# Changing a minibinder against an Enterococcus HTH dtxR-type domain-containing protein

Target sequence: MGTFSAEKEEYLKLISHYQNQNGIARTGHLAKKLSITKSSVTEMLQKLSKENFVKYVPYQGVYLTEKGVRYITYLNKKQMLLSCFLENSLKCSEEEMEGILDELEHIQNEVFFDKLEQYLKEV

Starting binder, 70 residues: KFKYAFEFGEFVPEGYTLRDLVFVLNNSDRPFRRRYVRRLAQAESEEEAREVTRDYIEEGKRRERERRAQ

The predicted pose of the binder on its target:
Amino acid sequence: MGTFSAEKEEYLKLISHYQNQNGIARTGHLAKKLSITKSSVTEMLQKLSKENFVKYVPYQGVYLTEKGVRYITYLNKKQMLLSCFLENSLKCSEEEMEGILDELEHIQNEVFFDKLEQYLKEV
Amino acid sequence: KFKYAFEFGEFVPEGYTLRDLVFVLNNSDRPFRRRYVRRLAQAESEEEAREVTRDYIEEGKRRERERRAQ
């Protein structure tokens, strides 16, 4: 969950970013952006494909599956929960929020976000 | 209350998809994304939430087109 989950998130975000009009991110772009070999990228894409987060299309690239899109949506929800909490509960300024969000957005503990969501819905 | 802010994937406007929203979310800077969250949190109906989301997607796609035109 920890180290692999963080690396998985980075790949999924990049794939989402590089998907072109046809919904495909190219492995060469991923390798260049991550400063690693294409073979290393392919290994990770095979792992993500086994977990059904992406579909790897030889000679074309990779795109997010429905599961991959839903996972990225969850990552964005975490950021939104943190932003709402910092701004509305803690009364942080926009400048203060930027630094705090950088530190908190990588929290992987699901219980924390479940409790945070519950808290925000009730206040 | 933050009802609509936490369910943004449920209020994607007609003519757009969840993929459109995710694309814009992933390519927005934090101030632009935060403005969307604020507006969504202030929405008083599902219709308003969908309109706030439509505005966000349309502006986000416009910003991306401008970025790529360089």

The site on the target is mostly helical. The binder's first helix meets target Ser16, Val69, Ile72 and Asn76, while its second runs past target Met80 and directs arginines toward Glu87, Glu94 and Glu98. Phenylalanines in the binder's N-terminal loop cover target Met80, Leu81, Cys84 and Leu120.

All structures and binding outcomes here are computed rather than measured.

## Arginine 34 to aspartate

How does changing binder arginine 34 to aspartate look for binding?

Prediction: Unremarkable, with modelled binding about the same.

In the second helix, Arg34 forms salt bridges with target Glu94 and Glu98 and lies against Met97. The short, negative aspartate keeps no steady contact. Elsewhere, binder Phe6 and Arg30 lose some contacts, while Phe23 gains one with target Gln19. These shifts do not clearly explain why the charge reversal is tolerated. The starting binder remains the working design.

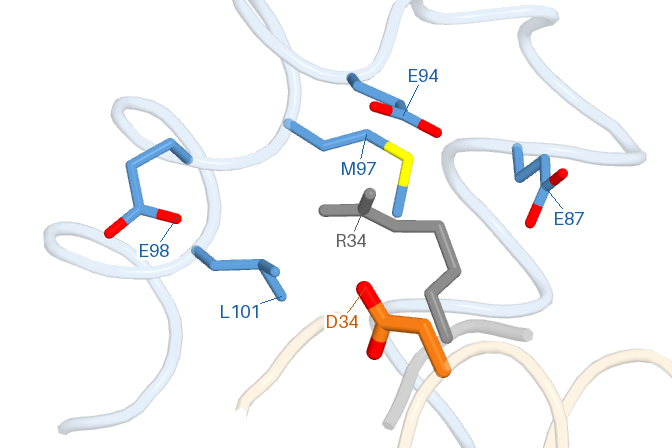
Arginine 34 to aspartate near target Glu94, Met97 and Glu98, with the old side chain gray, the new one orange and target residues blue. Dashes in these pictures mark polar contacts in a single prediction; the description keeps to bonds found in a majority of the models.

## Lysine 1 to arginine, glycine 15 to aspartate, threonine 53 to valine

Does a binder with these three changes retain less affinity than the working design?

Prediction: Yes, it is expected to retain far less.

Binder loop residues Lys1 and Gly15 and third-helix Thr53 have no steady target contacts, yet the new design cannot be placed reliably. An effect on the binder's own fold is possible, but the contacts offer no explanation.

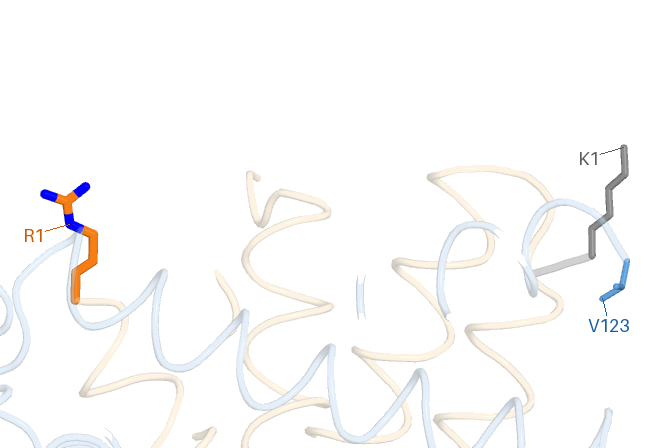
Lysine 1 to arginine near target Val123, with the variant laid onto the earlier pose.

## Phenylalanine 6 to asparagine, arginine 19 to tryptophan, valine 37 to alanine

True or false: together, these changes make a weaker binder.

Prediction: True, computed binding weakens.

Binder Phe6 rests against target Leu81, Cys84, Leu120 and Lys121. Binder Arg19 hydrogen-bonds to the backbone of target Leu64, and binder Val37 meets target Met80. The new complex is uncertain. Losing nonpolar surface or that hydrogen bond could matter, but no single change can be blamed.

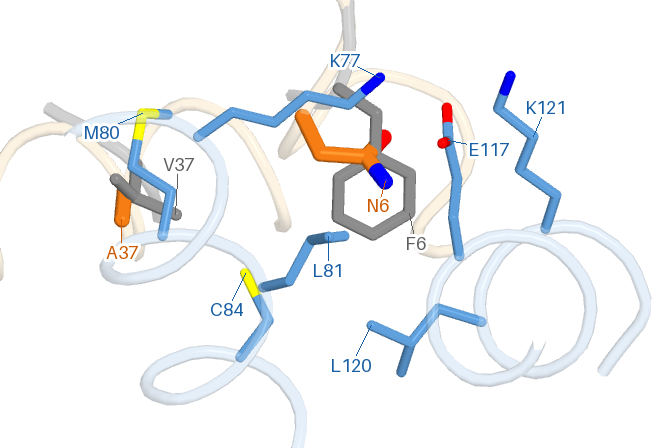
Phenylalanine 6 to asparagine and valine 37 to alanine, with target Met80, Leu81, Cys84 and Leu120.

## Phenylalanine 2 to histidine, proline 31 to alanine, alanine 41 to leucine

Claim: this design and the working design bind about equally. True or false?

Prediction: False; the new design is modelled to bind better.

In the second helix, Ala41 has no steady contact, whereas the larger leucine reaches target Glu117, Leu120 and Lys121. Binder position 2 leaves target Cys84, Asn88 and Leu120 for Tyr71. Position 31 only grazes target Glu94 as either residue.

The binder shifts, and its Phe6 loses target Cys84, Leu120 and Lys121. Binder Leu18, Arg30 and Arg33 gain contacts with target Arg70, Glu94 and Met80, respectively. Leucine's added nonpolar surface may help, though the credit cannot be divided. All three changes enter the working design.

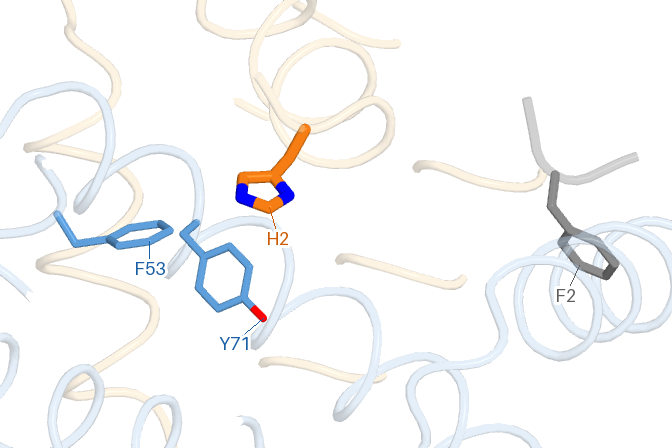
Phenylalanine 2 to histidine near target Phe53 and Tyr71, with the old binder laid onto the new pose.

## Arginine 19 to leucine

Does changing arginine 19 to leucine weaken the binder?

Prediction: Yes, its predicted binding is far weaker.

From the first helix, Arg19 bonds to the backbone of target Leu64, forms a salt bridge with Glu66 and lies against Val69. Leucine can make neither polar interaction and only brushes the surface. The pose shifts, and binder Leu18 loses target Arg70 and Thr73, suggesting that arginine helps position this helix.

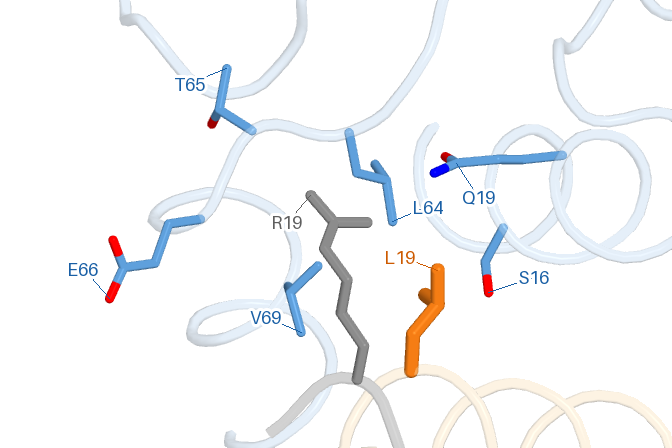
Arginine 19 to leucine beside target Leu64, Glu66 and Val69.

## Arginine 30 to aspartate

Can changing arginine 30 to aspartate be regarded as beneficial for binding?

Prediction: No, it is computed to be detrimental.

Arg30, in the second helix, forms salt bridges with target Glu94 and Glu98. Aspartate instead puts a negative charge beside Glu94, probably turning attraction into repulsion. Binder Arg34 also loses its hydrogen bond to target Ser83 and its contact with Met97.

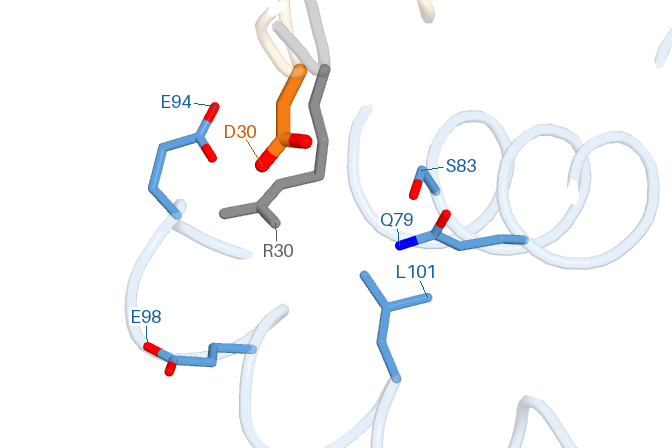
Arginine 30 to aspartate near target Glu94 and Glu98.

## Leucine 18 to valine

How does changing leucine 18 to valine look for binding?

Prediction: Poor; modelled binding deteriorates.

Leu18, in the first helix, spans target Val69, Arg70 and Thr73. Valine keeps only Val69. Both side chains are hydrophobic, so the likely problem is valine's shorter reach.

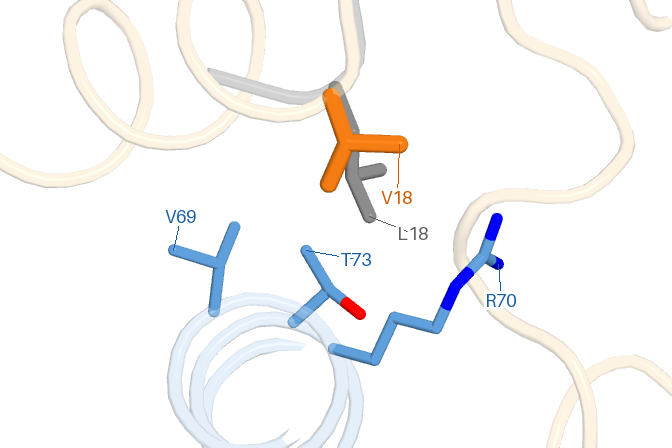
Leucine 18 to valine with target Val69, Arg70 and Thr73.

## Asparagine 26 to tyrosine

Does changing asparagine 26 to tyrosine leave less affinity than the working design has?

Prediction: Yes, predicted affinity falls steeply.

The small amide of first-helix Asn26 hydrogen-bonds to target Ser16. With tyrosine, no dependable arrangement emerges. The ring may be too bulky for this polar spot.

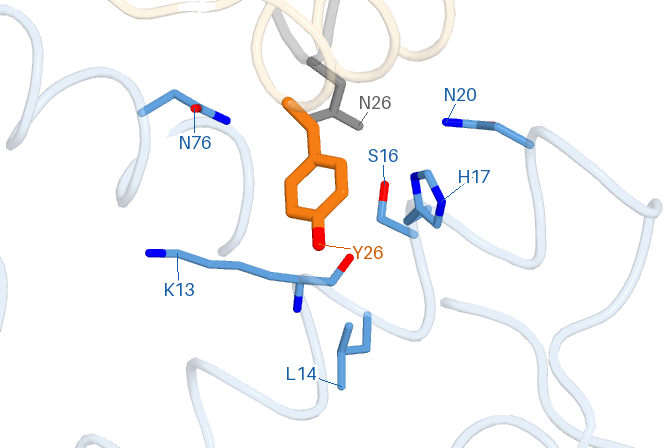
Asparagine 26 to tyrosine near target Ser16, His17, Asn20 and Asn76.

## Alanine 5 to valine

True or false: changing alanine 5 to valine makes a weaker binder.

Prediction: True, it is expected to be much weaker.

Ala5, in the N-terminal loop, sits against target Arg70. Valine leaves the binder's placement in doubt. Its branched side chain may crowd the interface or alter the loop's path.

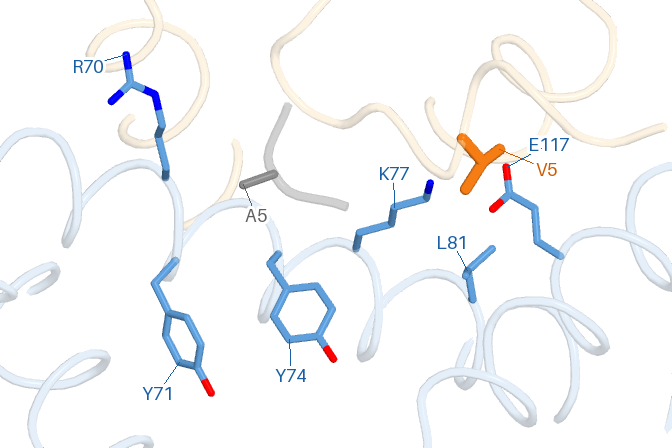
Alanine 5 to valine near target Arg70, Tyr71 and Tyr74, with the variant laid onto the earlier pose.

## Leucine 18 to serine

Claim: changing leucine 18 to serine leaves binding about equal. True or false?

Prediction: False; computed binding is far worse.

Serine gives up leucine's contacts with target Arg70 and Thr73 and scarcely reaches Val69. Binder Arg34 also loses target Met97. The descending order of leucine, valine and serine suggests that both length and hydrophobicity count here.

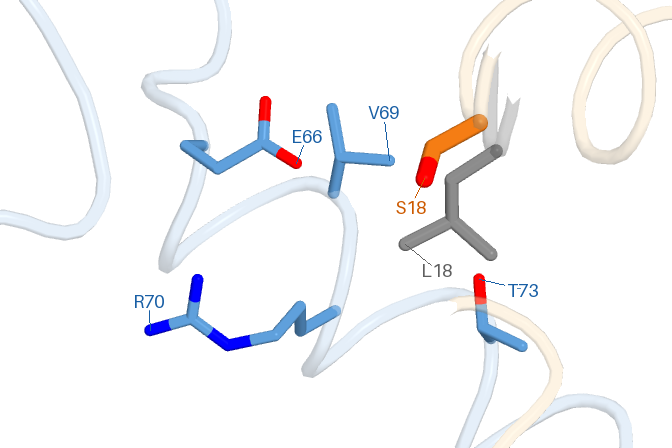
Leucine 18 to serine with target Glu66, Val69, Arg70 and Thr73.

## Histidine 2 to tryptophan

Does changing histidine 2 to tryptophan weaken the binder?

Prediction: Yes, modelled binding is weaker.

His2, in the binder's loop, lies against target Tyr71. Tryptophan leaves that partner and only skims target Lys121, so its larger ring apparently finds no useful replacement.

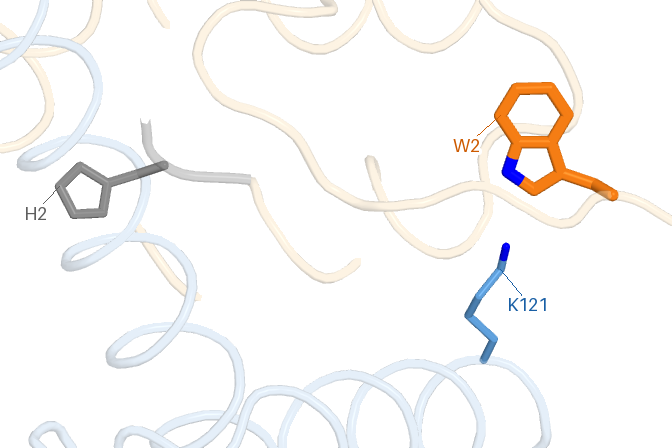
Histidine 2 to tryptophan near target Lys121, with the old binder laid onto the new pose.

## Arginine 19 to glycine

Is changing arginine 19 to glycine beneficial for engaging the target?

Prediction: No, it is expected to be highly detrimental.

Glycine removes the side chain that meets target Leu64, Glu66 and Val69, and the complex becomes uncertain. It may also loosen the helix, but helix-friendly leucine fares badly too, which points to the lost polar contacts as a shared cause.

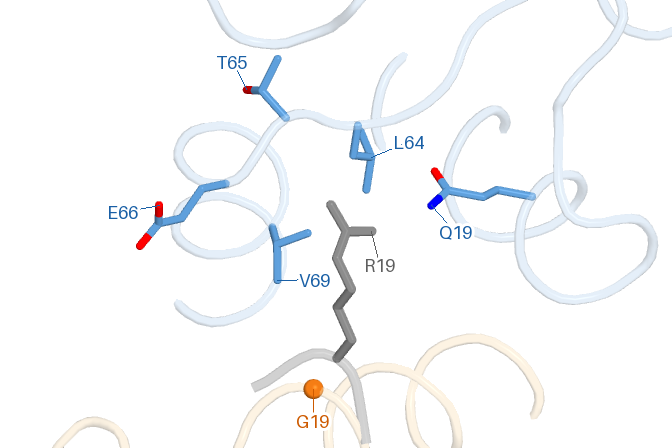
Arginine 19 to glycine beside target Leu64, Glu66 and Val69.

## Leucine 25 to methionine

How does changing leucine 25 to methionine look for binding?

Prediction: Promising; computed binding improves.

Both residues reach from the first helix to target Asn76 and Met80, so the contacts alone do not explain the gain. Flexible, unbranched methionine may fit the same surface more closely. Met25 joins the working design.

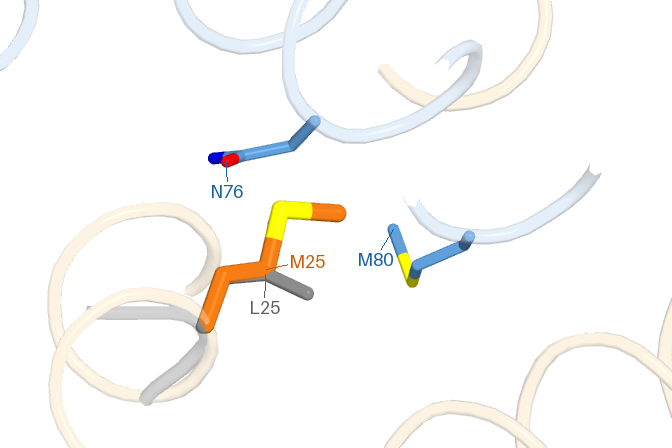
Leucine 25 to methionine with target Asn76 and Met80.

## Histidine 2 to tyrosine

Does changing histidine 2 to tyrosine cost the working design affinity?

Prediction: Yes, it is modelled to retain far less.

In the current working design, His2 touches and hydrogen-bonds to target Glu110. Tyrosine instead settles against target Cys84 and Leu120, as the original phenylalanine does. The pose shifts: binder Phe6 regains target Leu120 and Lys121, but binder Arg30 loses its salt bridge to Glu94, Arg33 its contact with Met80, and Arg34 its hydrogen bond to Ser83. The ring may favor a placement that suits the second helix poorly.

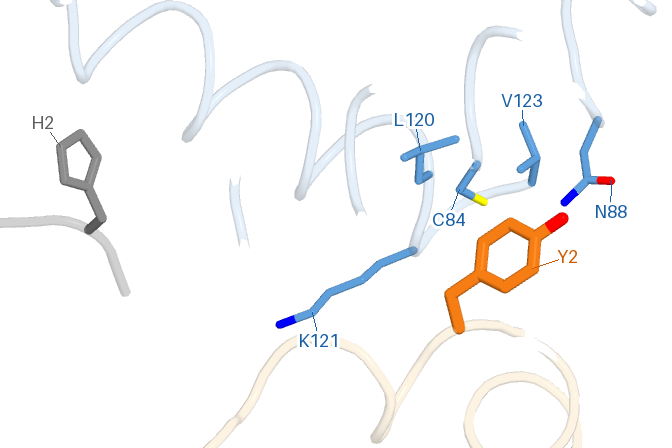
Histidine 2 to tyrosine near target Cys84, Asn88 and Leu120, with the old binder laid onto the new pose.

## Valine 22 to isoleucine, arginine 33 to leucine, arginine 34 to lysine

True or false: these three changes weaken the binder.

Prediction: True, predicted binding drops sharply.

Binder Val22 meets target Ile72, and binder Arg33 bonds to target Gln79 and touches Met80. Binder Arg34 now has extensive contacts, including a hydrogen bond to target Ser83 and a salt bridge to Glu94. The new design has no reliable placement. Leucine lacks arginine's polar tip and lysine offers fewer hydrogen bonds, but their effects cannot be separated from isoleucine's extra bulk.

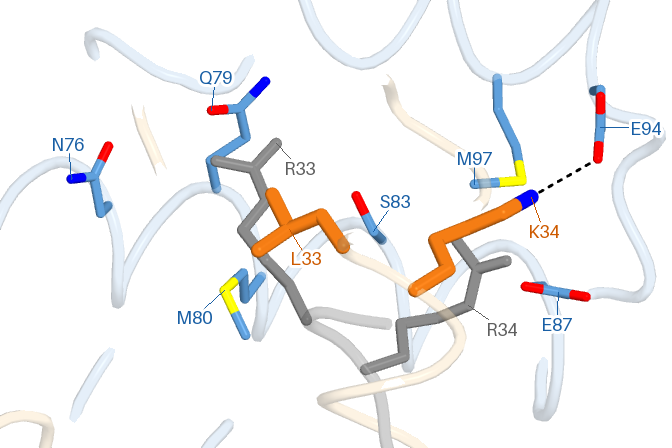
Arginine 34 to lysine and arginine 33 to leucine, with target Gln79, Met80, Ser83 and Glu94.

## Valine 37 to methionine

Claim: changing valine 37 to methionine leaves binding about equal. True or false?

Prediction: False; the new design is computed to bind far better.

From the second helix, Val37 touches target Met80 and Cys84. Methionine keeps both and extends to Lys77 and Leu81, probably filling this largely nonpolar patch more completely. Binder Tyr4 and Tyr36 gain contacts with target Tyr71 and Met80, respectively, and binder Arg33 adds a hydrogen bond to target Asn76. Met37 is carried forward.

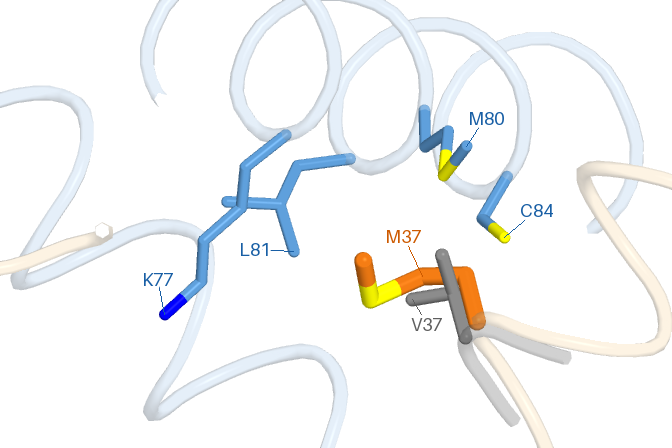
Valine 37 to methionine with target Lys77, Met80, Leu81 and Cys84.

## Glutamine 42 to arginine

Does changing glutamine 42 to arginine weaken the binder?

Prediction: No, modelled binding is essentially unchanged.

Neither residue makes steady target contact from this second-helix position, so the added charge seems to lack a partner. Binder Met37 loses target Lys77 at no evident cost. The working design keeps Gln42.

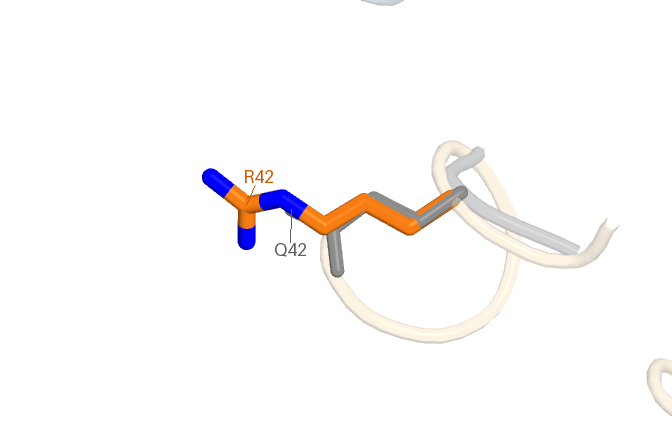
Glutamine 42 to arginine, with no target residue close enough to draw.

## What this target wants from a binder

The best design changes phenylalanine 2 to histidine, leucine 25 to methionine, proline 31 to alanine, valine 37 to methionine and alanine 41 to leucine. It is predicted to bind far better than the starting binder, with a confidently modelled interface.

Final sequence: KHKYAFEFGEFVPEGYTLRDLVFVMNNSDRAFRRRYMRRLLQAESEEEAREVTRDYIEEGKRRERERRAQ

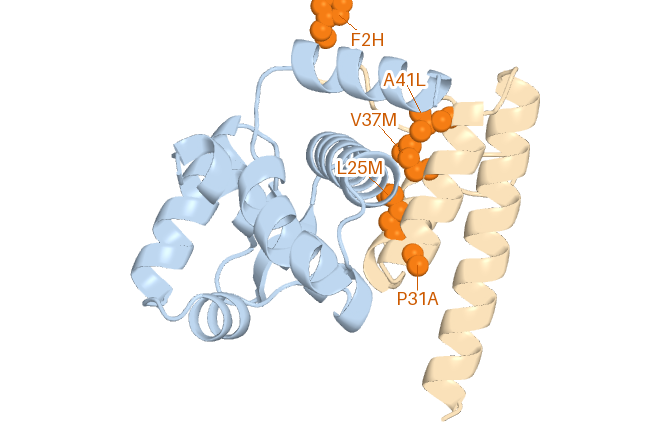
The final complex, with the target pale blue, the binder pale orange and side chains that differ from the start as orange spheres.

The predictions favor hydrophobic side chains with enough reach: leucine at binder position 18 against target Val69, Arg70 and Thr73, and methionines at 25 and 37 around target Met80. Binder Phe8 and Tyr36 also cover Met80. Binder Leu41 extends the interface to target Leu120, though its benefit is never isolated.

Around this core, they favor binder Arg19 for the backbone of target Leu64, compact Asn26 for target Ser16, and Arg30 for target Glu94. Binder Arg33, Arg34 and Arg38 add polar contacts whose individual value is less clear, and position 34 tolerates aspartate in the starting design. In the binder's loop, histidine at 2 fares better than tyrosine or tryptophan, and alanine at 5 far better than valine.

The predictions argue against shortening binder Leu18, removing the polar tip of Arg19, putting a bulky ring at 26, or placing a negative charge at 30 opposite the target's glutamates.